# Substitutions in a minibinder against a DUF4259 domain-containing protein

The target was a DUF4259 domain-containing protein.

Target sequence: MSEREWQALTQSEEAFMVNSYEIDILAGVWGDLDDADQSRPVKELAGILLTLIDRGWIEVRRVAPWTSPSGEEGFQLGELVPRDQLRAVLEDASNWEYPHDNWIGAVTLAETEAGKEITRRSPEEMAE

Starting binder sequence: MTITEYSAEYLELLKKNKVPEEDYNAAKSIHDKMVALKGSKDPKDKKEMWNLIMEMRKLRKKLRRKYRVTVDKDPFKFDLEYLPN

Modelled complex:
Amino acid sequence: MSEREWQALTQSEEAFMVNSYEIDILAGVWGDLDDADQSRPVKELAGILLTLIDRGWIEVRRVAPWTSPSGEEGFQLGELVPRDQLRAVLEDASNWEYPHDNWIGAVTLAETEAGKEITRRSPEEMAE
Amino acid sequence: MTITEYSAEYLELLKKNKVPEEDYNAAKSIHDKMVALKGSKDPKDKKEMWNLIMEMRKLRKKLRRKYRVTVDKDPFKFDLEYLPN
């Protein structure tokens, strides 16, 4: 089941799944795409990503601020982007650009439990 | 868990899954550099630590595709501790 679904992924779908598991902002996702996918309009990439989201394998969140107990400023995974906003967010090319020092609110992929099960090798598959 | 504890756990997982020595050593090299910089207040060291975190993330993405090896922890929260302002 999960291995069959993993093997059916296109290269672009695989990149999106890996970047949801390793949790990265869209700029990092973009950098992980091959040349053909980097030549695609953002609208097409968003469409592919939305199919994986609608299967329940990926969710999208924004980077949120975090302050450590010692007072250092940092970032953490923040609010879920609701489905009714996702197309507009993912089709906005500025969300795919490296944010430099503007990381708060950056759009990031995150894993779901179902997506995690797709990307893992089963114990049976690992023995091969 | 701290970022260096996460990378140490990841190294143990790579060893347990018998990932080829070349790929294990690549991850260990990054990990050892991160350990050397941990706790430094020097802005240059913090910037280098961030670069190493990004290199490790890139390597984990590559190894994830190749071997599908993973740590069952959320790594994103720890990486943010070193994000430059």

All structures and outcomes described here were predicted by computation, and none was measured experimentally.

## R65→V, Y67→F, R68→E and E81→D

The starting binder was the first template. Its helix 3 residue R65 paired with target D32, while Y67 grazed target R121. In the following loop, R68 paired with target E3 and hydrogen-bonded to the target's I118–R120 backbone; E81 had no lasting partner. With these substitutions, the binder was predicted to bind far less tightly. The mutant could not be placed reliably, and no single substitution could be blamed.

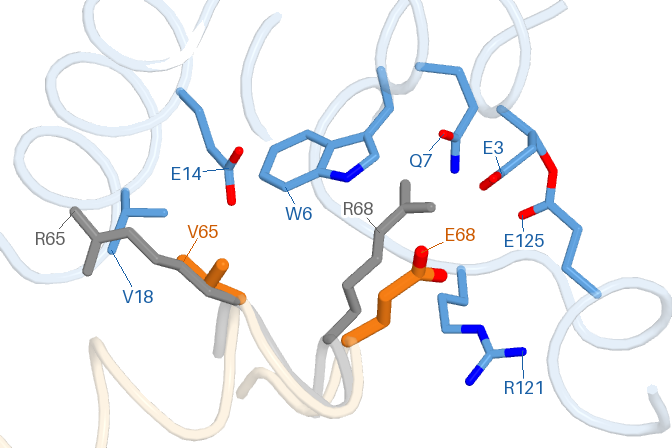
R68→E and R65→V overlaid on the template's pose, with old side chains gray, new ones orange and target residues, including E3, V18 and R121, blue. The close-ups each come from a single predicted structure, whose polar contacts are dashed; the text follows the consensus of the predictions, so the two can differ.

## R57→Q, R60→F, P75→Q and E81→K

On helix 3, R57 hydrogen-bonded to the backbone of target E22 and I23, and R60 paired with E22. Loop residue P75 brushed both target residues, and E81 was free. For predicted binding, the combination was detrimental. Q57, F60 and Q75 made only glancing contacts. Losing arginines beside an acidic patch probably outweighed a new salt bridge from K81 to target E72.

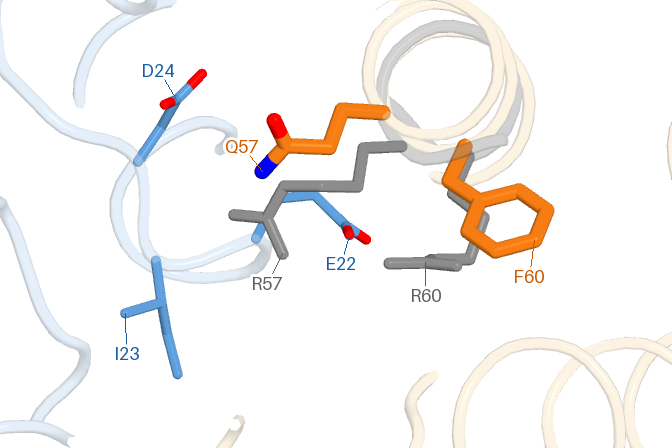
R57→Q and R60→F beside target E22, I23 and D24.

## R64→I

R64, on helix 3, lay against target V18 and Y21 and hydrogen-bonded to target T119. With isoleucine in place, the binder was predicted to outbind the template by a wide margin. I64 gave up the hydrogen bonds and rested against target V18 and E22. A compact hydrocarbon probably covered this surface without the cost of partly burying a charge. This mutant became the template.

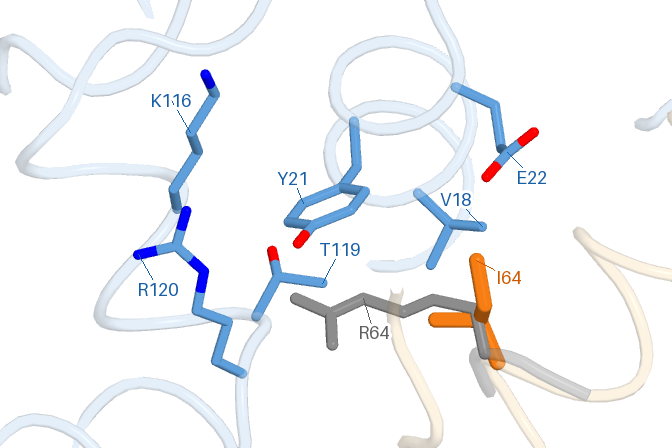
R64→I among target V18, Y21, E22 and T119.

## I64→Q

The template's I64 contacted target V18 and E22. In silico, the glutamine mutant's affinity declined steeply. Q64 still reached target V18 and also met Y21, suggesting that nonpolar character mattered more than simply occupying the site.

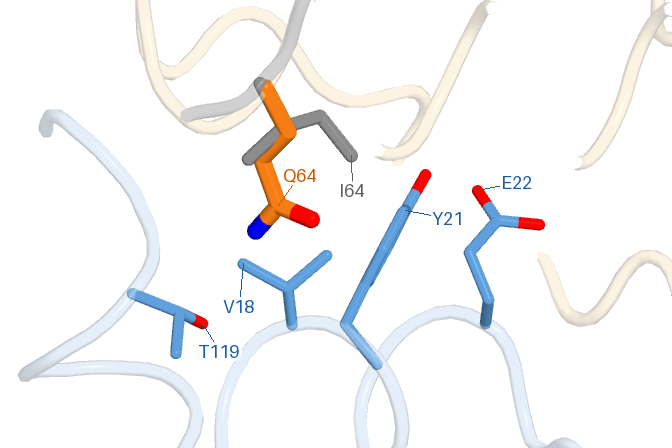
I64→Q near target V18, Y21 and E22.

## Y6→E, K61→F, T70→V and K77→E

Y6, on helix 1, hydrogen-bonded to target E22, while K61, on helix 3, bonded to target N19 and paired with D24. Loop residues T70 and K77 touched target Y21 and W66, respectively. Under these substitutions, predicted affinity fell sharply, and no dependable binding arrangement emerged. Removing lysines and adding glutamates plausibly suited this acidic face poorly, although the effects were not separated.

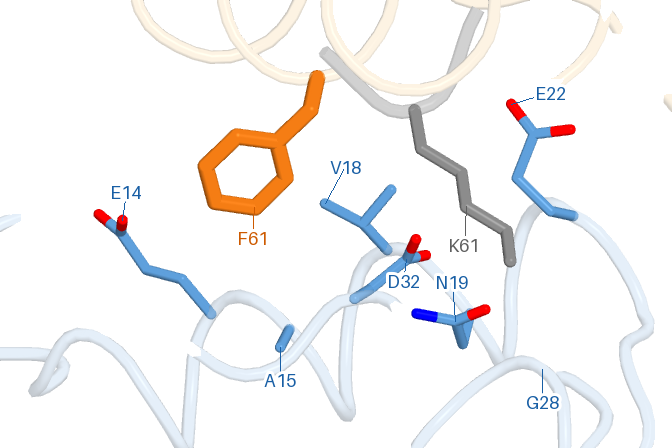
K61→F near target V18, N19, E22 and D32.

## R65→Q

R65 now paired with target E14, lay along A15 and V18, and bonded to the Q11 backbone. Compared with the template, the glutamine mutant showed a loss of predicted affinity. Q65 hydrogen-bonded to target Q11 and E14 but lacked the salt bridge and covered less of the helix, so charge and reach probably both helped.

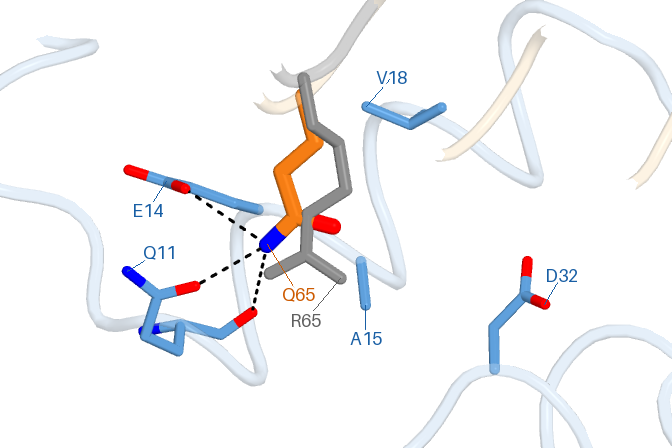
R65→Q beside target Q11, E14, A15 and V18.

## I64→Y, Y67→E, R68→Y and N85→Y

I64 sat against target V18, Y67 skimmed target R121, and R68 linked target E3 with the I118–R120 backbone; terminal N85 had no steady partner. With these substitutions, the modelled binder held the target far less tightly. Its position was too uncertain to assign contacts, though disturbing both 64 and 68 was a plausible cause.

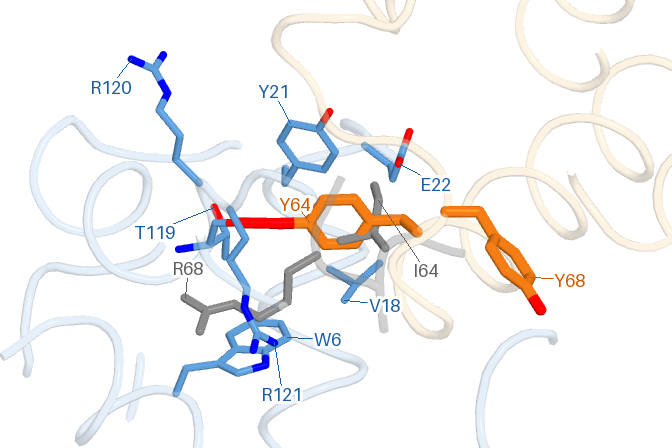
I64→Y and R68→Y near target W6, V18, T119 and R121.

## W50→Y

W50, on helix 3, leaned against target W103. For predicted binding, tyrosine was detrimental. Y50 only brushed target Y98 and W103, probably because its smaller ring could not supply the indole's broad contact surface.

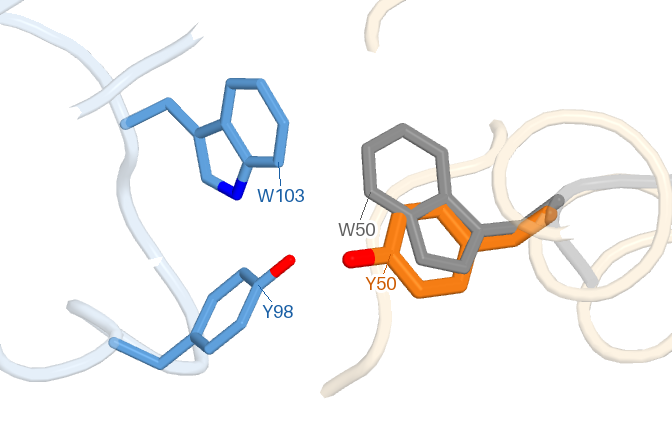
W50→Y beside target Y98 and W103.

## D74→N

Loop residue D74 formed a salt bridge with target K116. With asparagine in place, the binder was predicted to underperform the template. N74 lay against target I23 instead. As the two side chains are similar in size, the lost charge was the likeliest explanation.

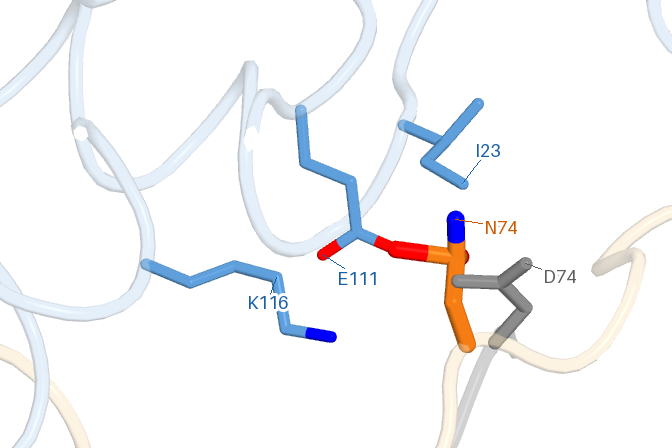
D74→N near target I23, E111 and K116.

## R68→Q

R68 paired with target E3, lay against W6 and R121, and bonded to the I118–R120 backbone. The glutamine mutant's computed affinity declined relative to the template. Q68 kept target W6, R121 and the T119 bond, but lost E3 and the bonds to I118 and R120. A shorter, neutral side chain apparently reproduced only part of arginine's network.

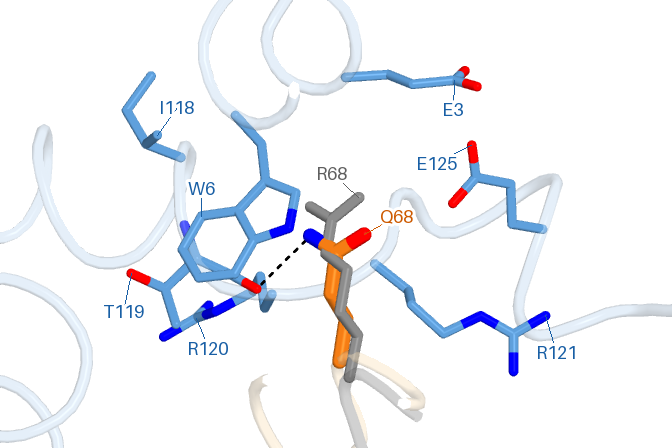
R68→Q among target E3, W6, T119 and R121.

## I64→L, R68→K, F76→Q and D79→N

I64 touched target V18 and E22, and R68 engaged target E3 and the I118–R120 backbone. Further along the loop, F76 contacted target Q76, and D79 sat near the like-charged target E72. Under these substitutions, predicted affinity went down. L64 met target V18 and Y21, while K68 kept E3 but, of the backbone bonds, only that to R120. The binder's Q76 reached target I23 and L77, and N79 made little contact. Weaker backbone bonding may have contributed.

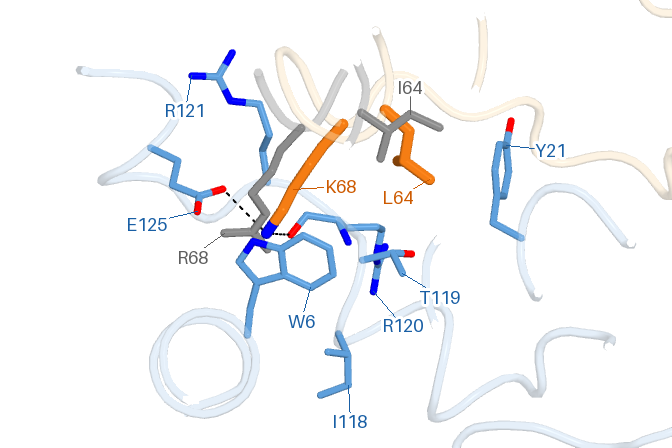
R68→K and I64→L near target W6, Y21, T119 and R120.

## P75→D

The binder's loop residue P75 rested against target E22 and I23. Compared with the template, the aspartate mutant showed essentially no change in predicted affinity. D75 had no persistent partner, suggesting that the proline's contacts contributed little. The template was retained.

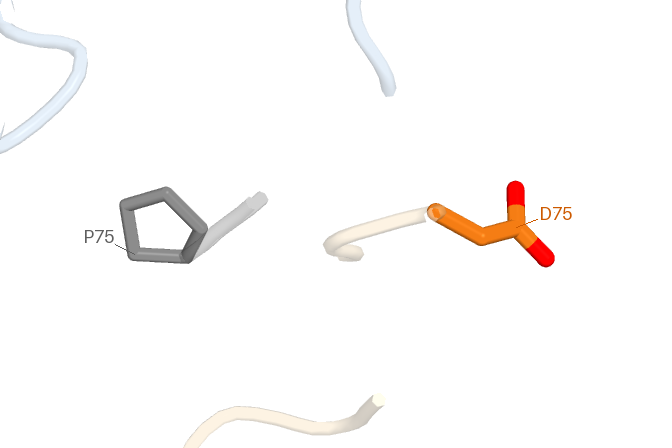
P75→D with the old binder overlaid on the new pose and no target residue close enough to draw.

## R68→E

R68 joined target E3 to the I118–R120 backbone, beside W6 and R121. With glutamate, the binder was predicted to bind far less tightly. E68 paired with target R121 and hydrogen-bonded to W6, but lost E3 and the backbone bonds. A carboxylate cannot donate hydrogen bonds to carbonyls, which probably explained why the new salt bridge did not compensate.

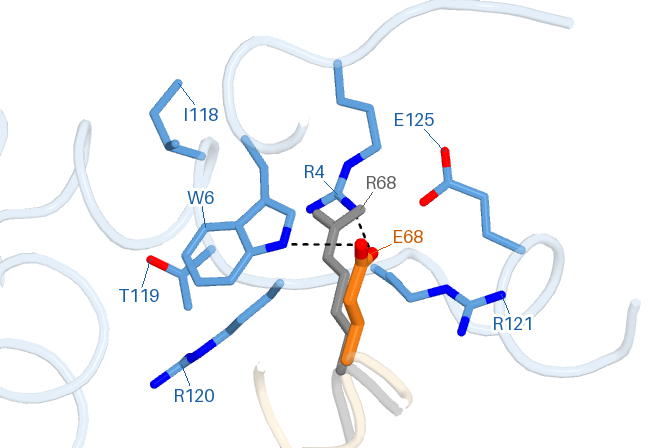
R68→E beside target W6, T119, R120 and R121.

## I64→Y

I64 lay against target V18 and E22. For predicted binding, tyrosine was detrimental. Y64 kept target V18, extended to W6 and bonded to the T119 backbone. Like the original arginine, it reached T119 yet ranked below isoleucine, consistent with a site favoring compact, nonpolar side chains.

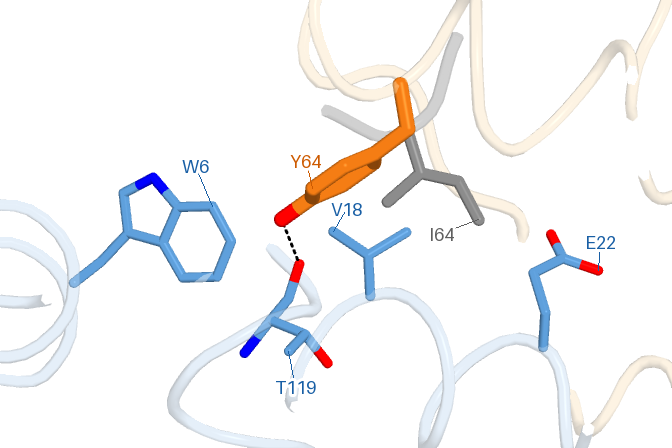
I64→Y among target W6, V18, E22 and T119.

## Y6→S, I64→T, R65→K and P75→Y

Y6 bonded to target E22, I64 covered target V18, R65 paired with target E14, and P75 touched target E22 and I23. With these substitutions in place, the binder was predicted to underperform the template. S6 and Y75 had no lasting contacts, T64 hydrogen-bonded to target E22, and K65 paired with target D32 instead. Added polarity at 64 was one possible cause.

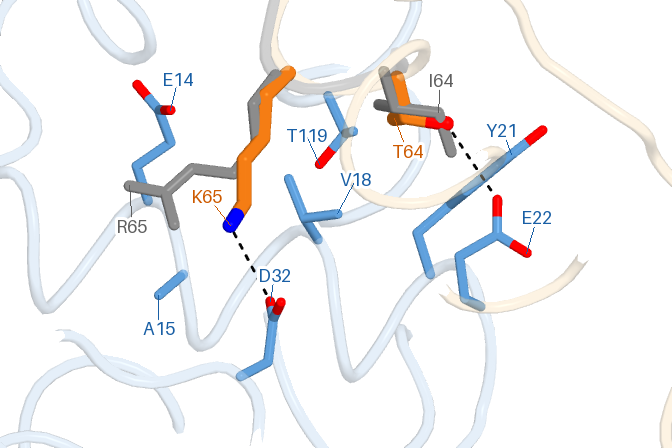
R65→K and I64→T near target E14, V18, E22 and D32.

## F78→Y

The binder's loop residue F78 lay against target F75, and their backbones were hydrogen-bonded. In silico, the tyrosine mutant's affinity declined. Y78 only skimmed target G74 and F75 and lost the backbone bond, suggesting that the added hydroxyl shifted the loop away from this strand.

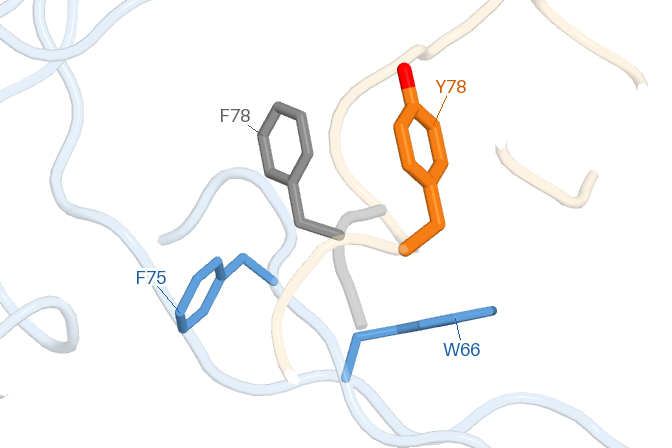
F78→Y beside target W66 and F75.

## M54→R, V69→Y, K73→F and N85→Q

Neither M54, on helix 3, nor loop residues V69, K73 and N85 touched the target consistently. Under these substitutions, predicted affinity went up. Only Y69 gained a contact, from its backbone to target Y21. Elsewhere, K61 bonded to the target G28 backbone, I64 reached target Y21, and R65 paired with target D32. These shifts did not clearly explain the gain, and no substitution could be credited alone. All four were carried into the template.

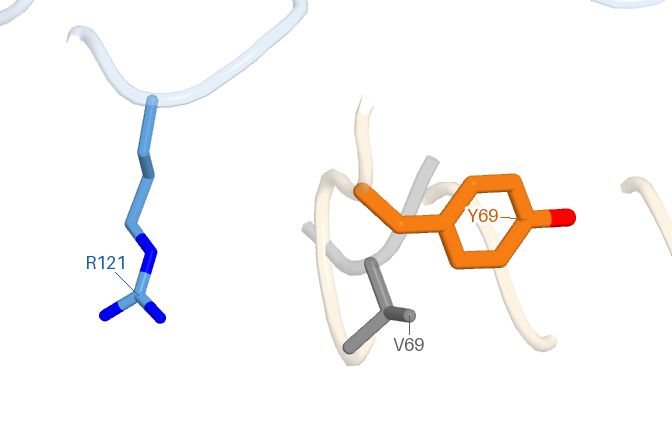
V69→Y near target R121.

## R68→K

In the new template, R68 paired with target E3, lay against W6 and T119–R121, and bonded to the I118, T119 and R121 backbones. Compared with it, the lysine mutant showed a large loss of predicted affinity. K68 kept the salt bridge and the bond to target I118 but lost the other backbone bonds, and Y69 lost its bond to target Y21. Charge alone seemed insufficient without arginine's branched hydrogen-bond donor.

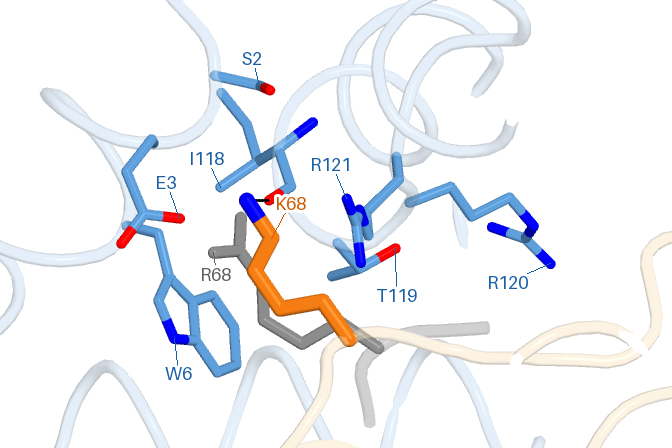
R68→K among target E3, W6, I118, T119 and R121.

## The final design

The best design carried R64→I together with M54→R, V69→Y, K73→F and N85→Q. It was predicted to bind far better than the starting binder, with a confidently modelled interface.

Final binder sequence: MTITEYSAEYLELLKKNKVPEEDYNAAKSIHDKMVALKGSKDPKDKKEMWNLIREMRKLRKKLIRKYRYTVDFDPFKFDLEYLPQ

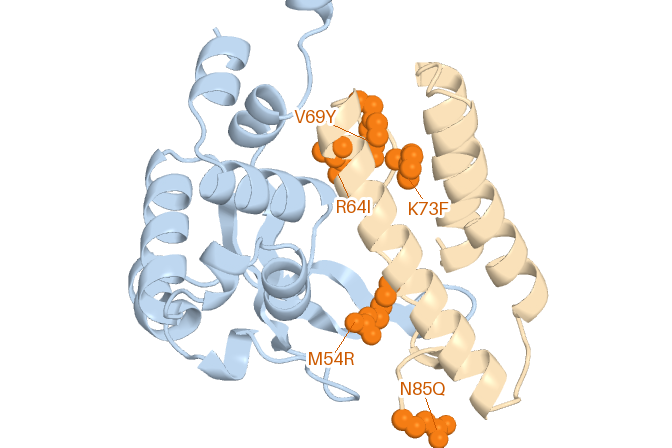
The final complex, with the target pale blue, the binder pale orange and side chains differing from the start shown as orange spheres.

## What the target wanted from a binder

The predictions favored an interface built on helix 3 and the following loop. Binder position 64 preferred compact, nonpolar isoleucine against target V18, Y21 and E22; arginine, glutamine and tyrosine all fared worse. Position 68 preferred arginine, linking target E3 to the backbone around T119, and neither lysine, glutamine nor glutamate replaced it.

Basic binder residues at 57, 60, 61 and 65 matched target E22, D24, E14 and D32, although only 65 was tested alone. Aspartate was preferred to asparagine at 74, while 75 tolerated losing its proline. Binder W50 and F78 suited the aromatic surface of target W103 and F75 better than tyrosine did.

The predictions argued against polar or bulky side chains at 64, removing positive charge opposite the acidic patches, and assuming that conservative substitutions were harmless.